Researcher: The target is the XisI protein from Thiothrix subterranea: METPVAFYQRCIKQILSKYGTLKTDDSETELIFDDERMRYLVMWLGWRGHKRIHECAIHIDIVDEQIVIQWNDTEELLDETLMEMGVPKTAICLGTIPPEFRAATLPEESSLYQKAA

The starting nanobody, numbered sequentially, is: QVQLQESGGGLVQPGGSLRLSCAASGTGASGNGKGWYRQAPGKERELVASITSSDLTVYAESVEGRFTISRDNVKNTLYLQMNSLKPEDTAMYYCRDFKYESWGQGTQVTVSS

The predicted pose of the binder on its target:
Amino acid sequence: METPVAFYQRCIKQILSKYGTLKTDDSETELIFDDERMRYLVMWLGWRGHKRIHECAIHIDIVDEQIVIQWNDTEELLDETLMEMGVPKTAICLGTIPPEFRAATLPEESSLYQKAA
Amino acid sequence: QVQLQESGGGLVQPGGSLRLSCAASGTGASGNGKGWYRQAPGKERELVASITSSDLTVYAESVEGRFTISRDNVKNTLYLQMNSLKPEDTAMYYCRDFKYESWGQGTQVTVSS
Repeated sequence: METPVAFYQRCIKQILSKYGTLKTDDSETELIFDDERMRYLVMWLGWRGHKRIHECAIHIDIVDEQIVIQWNDTEELLDETLMEMGVPKTAICLGTIPPEFRAATLPEESSLYQKAA
Repeated sequence: QVQLQESGGGLVQPGGSLRLSCAASGTGASGNGKGWYRQAPGKERELVASITSSDLTVYAESVEGRFTISRDNVKNTLYLQMNSLKPEDTAMYYCRDFKYESWGQGTQVTVSS
């Protein structure tokens, strides 16, 4: 029997693994999966001339049995893909919106997520 | 909050060109990675082109060599130059901000003789 957290870990790693062989003229990816700490990253590493490229492309954590999208600088529709794989929408949080903006911006409590199209 | 406004769509003959613009405004709009997506009637939305916060670009195979994504960080505007347009490029084109996962309302591109 797969726990919700184990299921989320499998889904996250499946999505991020497609980036494992991506290359551009200037960069390539490095996958960092830490199942013990429940931290999952895709990094862009490379060189543009003499300038070092070292940037986070995707950063996802699992915190308190929720998937927190801490950073996405890619075309991947992370929340939609996770939902298509069976992750409940209520288990997905967008971590890039500051809490004070979420609490202050609407009379309704829509500040936990920014909905995908 | 980031607001996105697409423009530049229209009707064009095959082989023609269009340039789409996406003006971004609001708190935190500057410098984020962004992308262009399109959806034709009866089809799922698909990536057309994207550009990261560090100007790394990705193109769909169907548009590579014909379309060019770019941006102007002073104007907070994303562009899509579309050359050698084909009828299969007909779709509603959407701009997306990756950090806030927000979408514009779309601009229609129609390629027909």

Modeller: Every structure and effect discussed here comes from computational prediction, not measurement.

Researcher: Is there any binding benefit from S50→L + F98→L?

Modeller: None; the pair is a predicted liability. Binder S50 in CDR2 only grazes target E75, while F98 in CDR3 rests against the target's D73–E75 loop. The variant cannot be placed reliably. Losing the flat ring or crowding position 50 could be responsible.

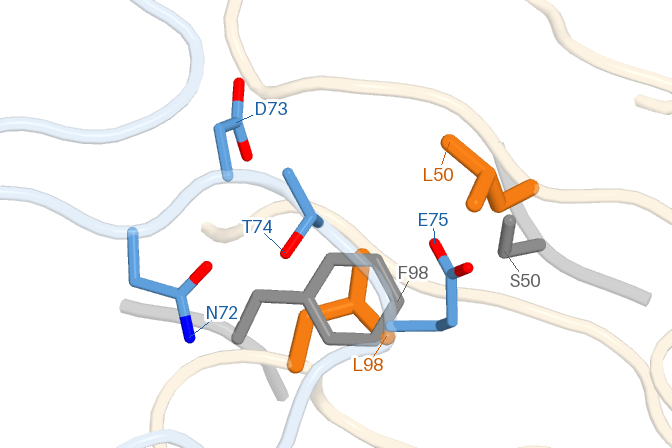
S50→L + F98→L near target N72–E75, with old side chains gray, new ones orange and target residues blue. Only one of the repeated predictions is pictured each time, with dashes for its possible hydrogen bonds; the text goes by what most predictions agree on, which may be fewer bonds.

Researcher: Does S54→N + S102→E sacrifice binding strength?

Modeller: No, predicted strength is about the same, so we keep the starting design. In CDR2, N54 trades serine's hydrogen bond to target E55 for simple contact. CDR3 position 102 has no steady partner either way, and binder E101 loses touch with target L94.

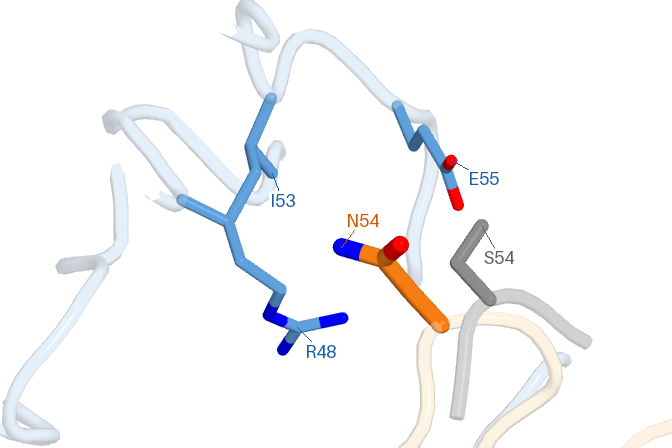
S54→N beside target R48, I53 and E55.

Researcher: Does the Y100→I + S102→K variant represent an improvement in binding?

Modeller: No, a predicted regression. Binder Y100 only brushes target L94, T96 and I97, and S102 has no steady contact, yet the variant's placement becomes uncertain. The contacts don't explain why.

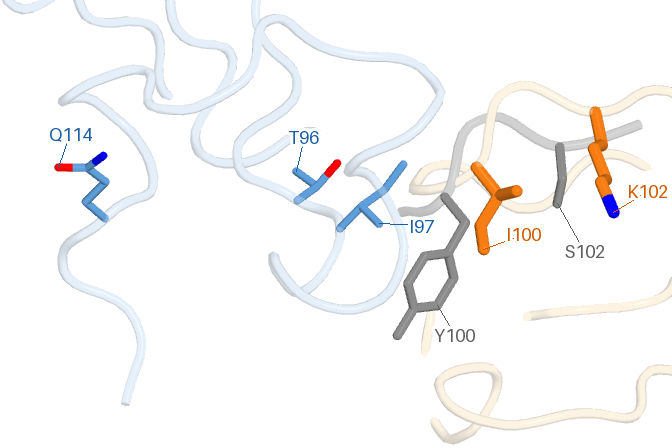
Y100→I + S102→K with target T96, I97 and Q114.

Researcher: Should I expect F98→H to leave binding intact, or change it?

Modeller: Expect a change for the better. Histidine keeps a ring against target D73–E75 and adds a hydrogen bond to the T74 backbone, which phenylalanine's side chain cannot make. That likely suits this polar loop. Binder R45 also gains a salt bridge to target E80. This becomes the best design so far.

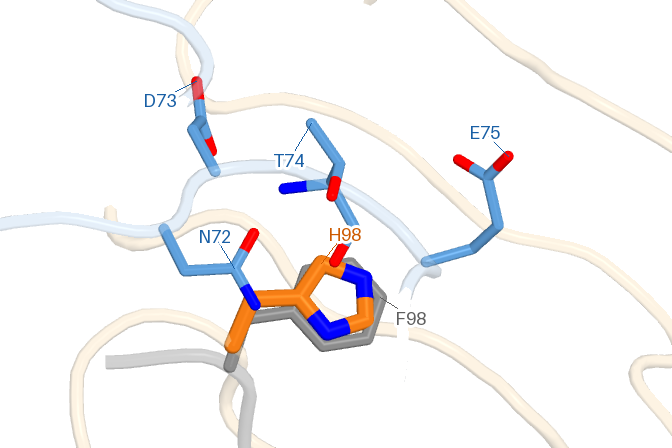
F98→H against target N72–E75.

Researcher: True or false: relative to the best design so far, R96→Y would favor binding.

Modeller: False; it is predicted to disfavor binding. Binder R96 in CDR3 hydrogen-bonds to the backbone of target T74 and E76 and lies against L77. Tyrosine leaves no dependable arrangement, perhaps because it lacks arginine's reach and multiple hydrogen-bond donors.

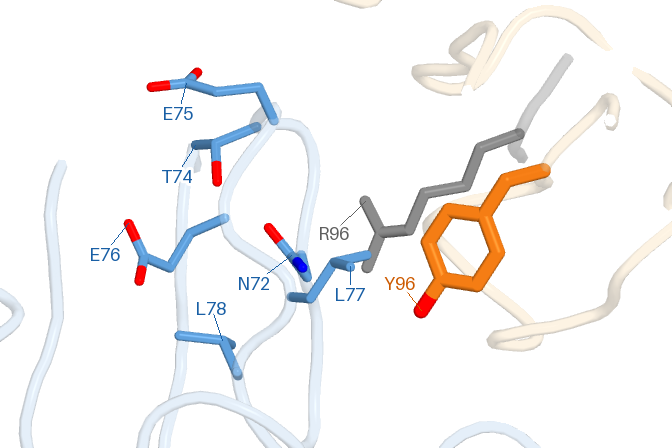
R96→Y near target T74, E76 and L77.

Researcher: Any binding benefit from T52→N + L56→K?

Modeller: Yes, a predicted benefit, and both CDR2 swaps carry forward. N52 settles against target D73, which threonine hardly reached. K56 keeps leucine's contact with target W44 and adds a salt bridge to D26 and a hydrogen bond to S27, despite the like charge of target R48 nearby. Neither swap can be credited alone.

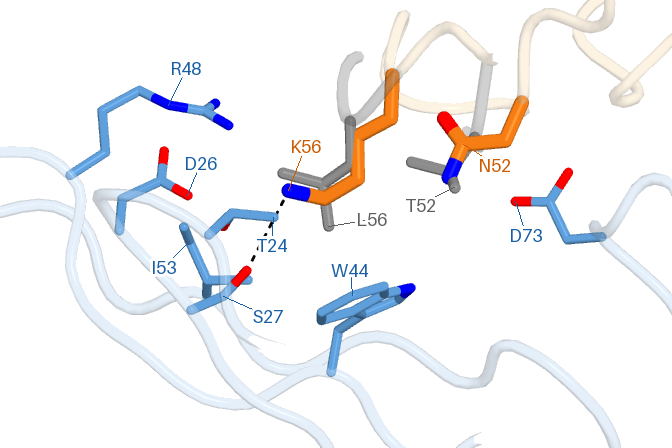
T52→N + L56→K among target D26, S27, W44, R48 and D73.

Researcher: Does H98→Y sacrifice binding strength?

Modeller: Yes, predicted strength falls, so histidine stays. Tyrosine still covers target D73–E75 but loses the hydrogen bond to the T74 backbone. Its donor sits farther out, probably in the wrong place for that bond.

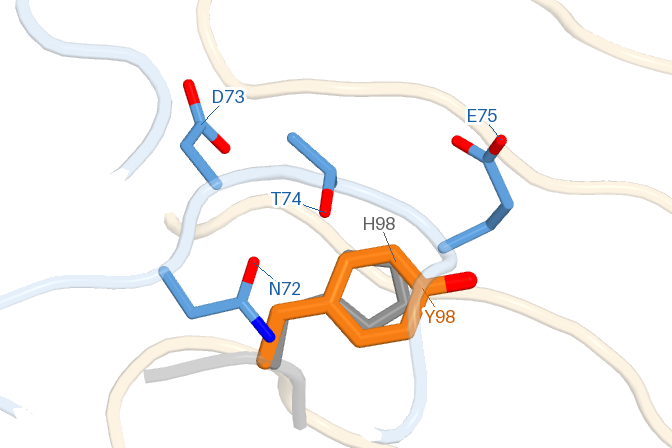
H98→Y against target N72–E75.

Researcher: Is S53→M + Y100→G an improvement in binding?

Modeller: No, a large predicted regression, with no trustworthy placement. Binder S53 in CDR2 hydrogen-bonds to target D73 through both backbone and side chain. Methionine removes the hydroxyl, while glycine may loosen CDR3; either could matter.

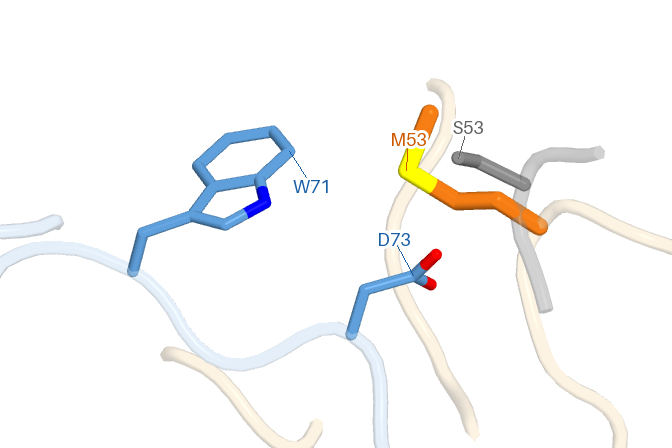
S53→M near target W71 and D73.

Researcher: Should I expect S53→R + S54→L to leave binding intact, or change it?

Modeller: Expect a large change for the better. R53 keeps the backbone hydrogen bond to target D73, lies along W71 and forms a salt bridge with E55. L54 gives up serine's bond to E55, but nestles against target W44, I53 and E55, and its backbone hydrogen-bonds to R48. The pair plausibly divides the work, with arginine satisfying the acid and leucine covering hydrophobic surface. Binder H98 also gains a hydrogen bond to target D73. This is now the best design so far.

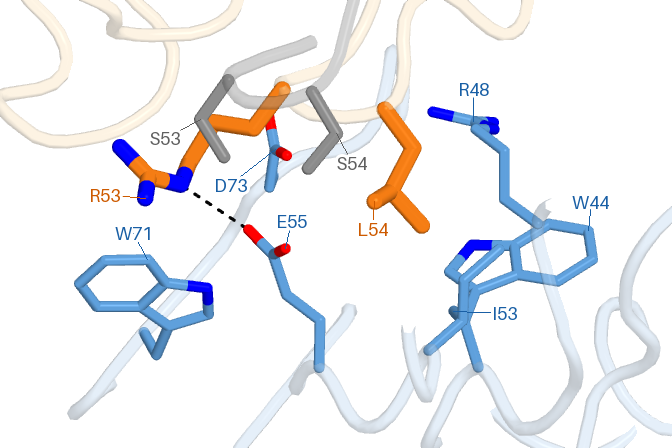
S53→R + S54→L among target W44, I53, E55, W71 and D73.

Researcher: True or false: N52→Y + K99→I would favor binding.

Modeller: False; the prediction is far worse. Y52 leaves target D73 to reach L22, W44 and T74 and hydrogen-bond to E75. In CDR3, I99 keeps lysine's contact with target W71 and adds N72, D73 and T96. However, binder S50, R53 and K56 lose contacts with target E75, E55 and T24, respectively. The new contacts may come at the cost of unsettling CDR2.

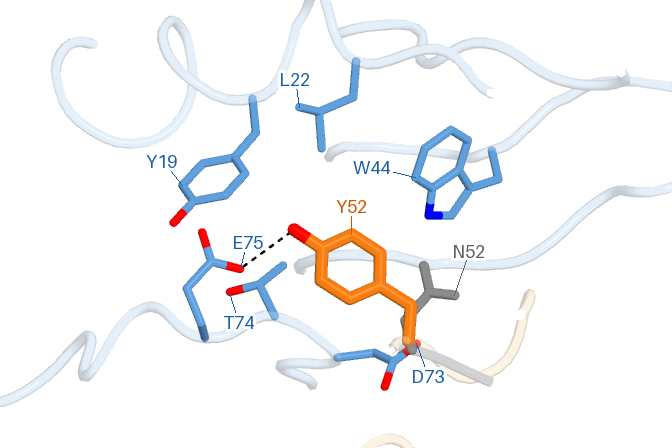
N52→Y near target L22, W44, T74 and E75.

Researcher: Is there a binding benefit from K56→I + H98→F?

Modeller: No predicted benefit and no real harm, so K56 and H98 stay. I56 touches target T24 and W44 but loses lysine's polar bonds to T24, D26 and S27. F98 still covers the target's D73–E75 loop, without histidine's hydrogen bonds. Binder G33 gains a backbone bond to target D73, but the contacts don't fully explain why these losses are tolerated.

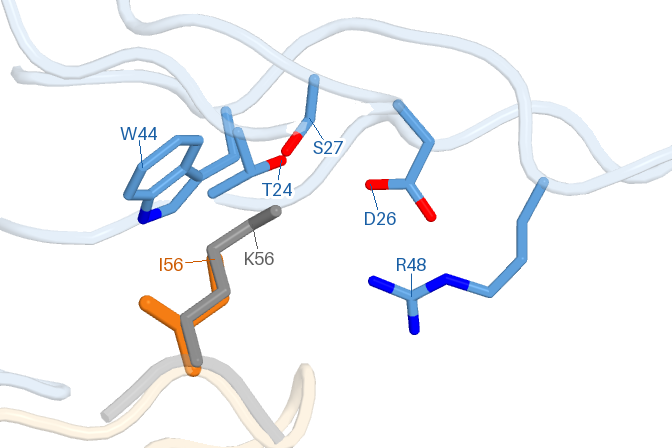
K56→I beside target T24, D26, S27 and W44.

Researcher: Does L54→I + R96→P sacrifice binding strength?

Modeller: Yes, predicted strength drops sharply, and no reliable complex emerges. Proline cannot reproduce R96's hydrogen bond to target T74 and may distort the base of CDR3. Isoleucine branches closer to the backbone than leucine, which could spoil the fit against target W44 and I53.

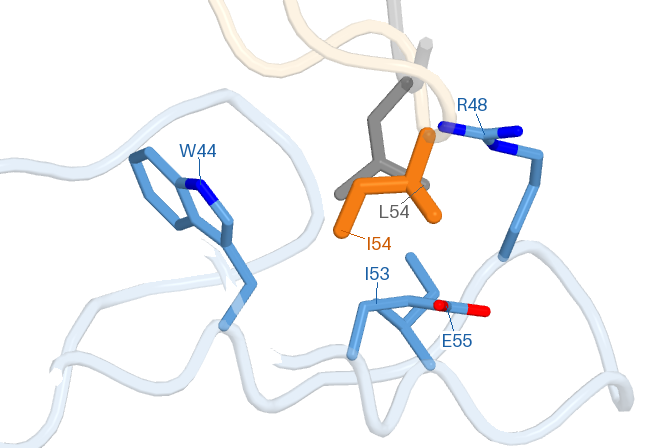
L54→I near target W44, R48, I53 and E55.

Researcher: Does R53→S + K56→L improve binding?

Modeller: No, restoring these starting residues is a large predicted regression. S53 hydrogen-bonds to target E55 and D73 but loses the W71 contact, and L56 retains only contact with target T24 and W44. The salt bridges to target E55 and D26 both vanish. Since an uncharged residue at 56 was tolerated in the previous isoleucine variant, I suspect losing R53 matters more, though this step doesn't isolate it.

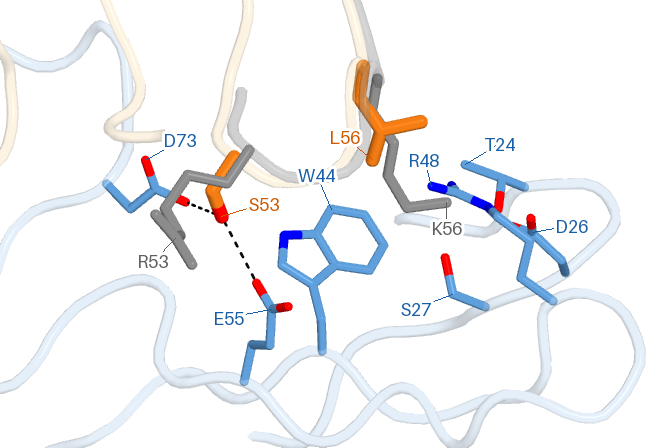
R53→S + K56→L with target D26, W44, E55 and D73.

Researcher: Should I expect K56→W to leave binding intact, or change it?

Modeller: Expect it to get much worse. Tryptophan touches target S27 and W44 but forfeits lysine's polar bonds. Binder R53, L54 and R96 also lose contacts with target E55, I53 and T74, respectively. Given the isoleucine variant, bulk that displaces neighbors seems a likelier cause than lost charge alone.

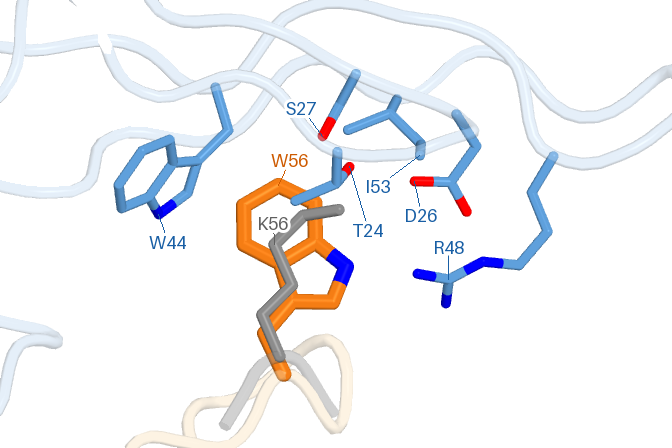
K56→W near target D26, S27, W44 and I53.

Researcher: True or false: G33→I + L54→Q would favor binding.

Modeller: False; it is predicted to disfavor binding strongly, leaving the docking uncertain. Binder G33 in CDR1 just skims target D73, where a branched side chain may not fit. Glutamine puts a polar group where leucine meets target W44 and I53. Either could be at fault.

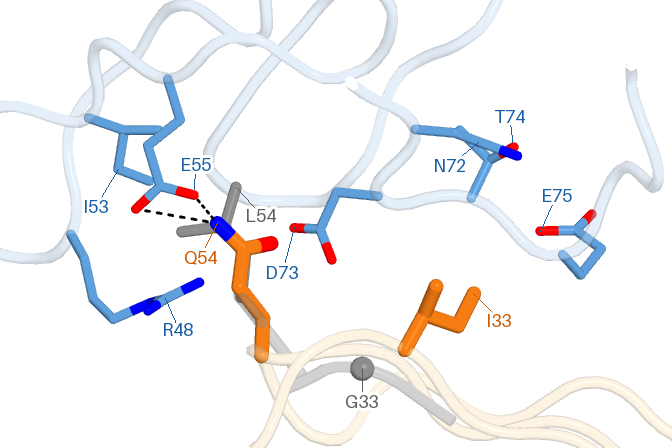
G33→I + L54→Q with target I53, E55 and D73.

Researcher: Any binding benefit from R53→P + R96→K?

Modeller: None; it is a severe predicted liability, with no convincing placement. Proline removes both the charge that pairs with target E55 and the backbone NH available to D73. Lysine keeps the charge at 96 but may not reproduce arginine's bond to target T74. Their effects cannot be separated.

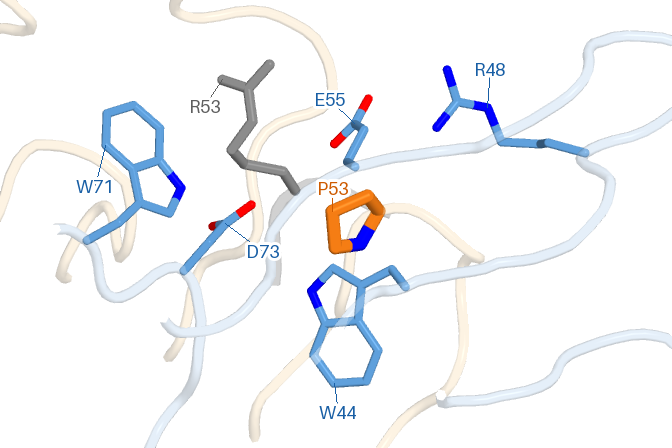
R53→P near target E55, W71 and D73.

Researcher: Which design is best overall?

Modeller: The one carrying T52→N + S53→R + S54→L + L56→K + F98→H. It is predicted to bind far better than the start, with a confidently modelled interface: QVQLQESGGGLVQPGGSLRLSCAASGTGASGNGKGWYRQAPGKERELVASINRLDKTVYAESVEGRFTISRDNVKNTLYLQMNSLKPEDTAMYYCRDHKYESWGQGTQVTVSS

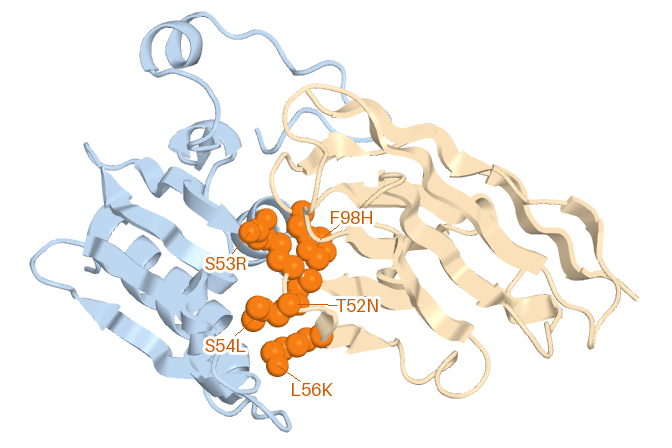
The final complex, with the target pale blue, the binder pale orange and side chains that differ from the start as orange spheres.

Researcher: What does this target want from a binder?

Modeller: The predictions favor a CDR2 that combines positive charge with hydrophobic contact. That means arginine at 53 for target E55 and W71, leucine at 54 for target W44 and I53, and compact asparagine at 52 beside target D73. At 56, lysine reaches target D26 and S27, though isoleucine is tolerated in one combination.

In CDR3, they favor R96 and H98 hydrogen-bonding to the target's D73–T74 stretch, with K99 against target W71. Framework residues Y37, L47 and W103 complete the interface around target E75 and L77.

They disfavor tryptophan at 56 and tyrosine at 96 or 98. Every variant replacing R96, L54 or Y100 also fares worse, as do those with proline at 53 or bulkier residues at 33 or 50 or tyrosine at 52, although most of that evidence comes from paired swaps.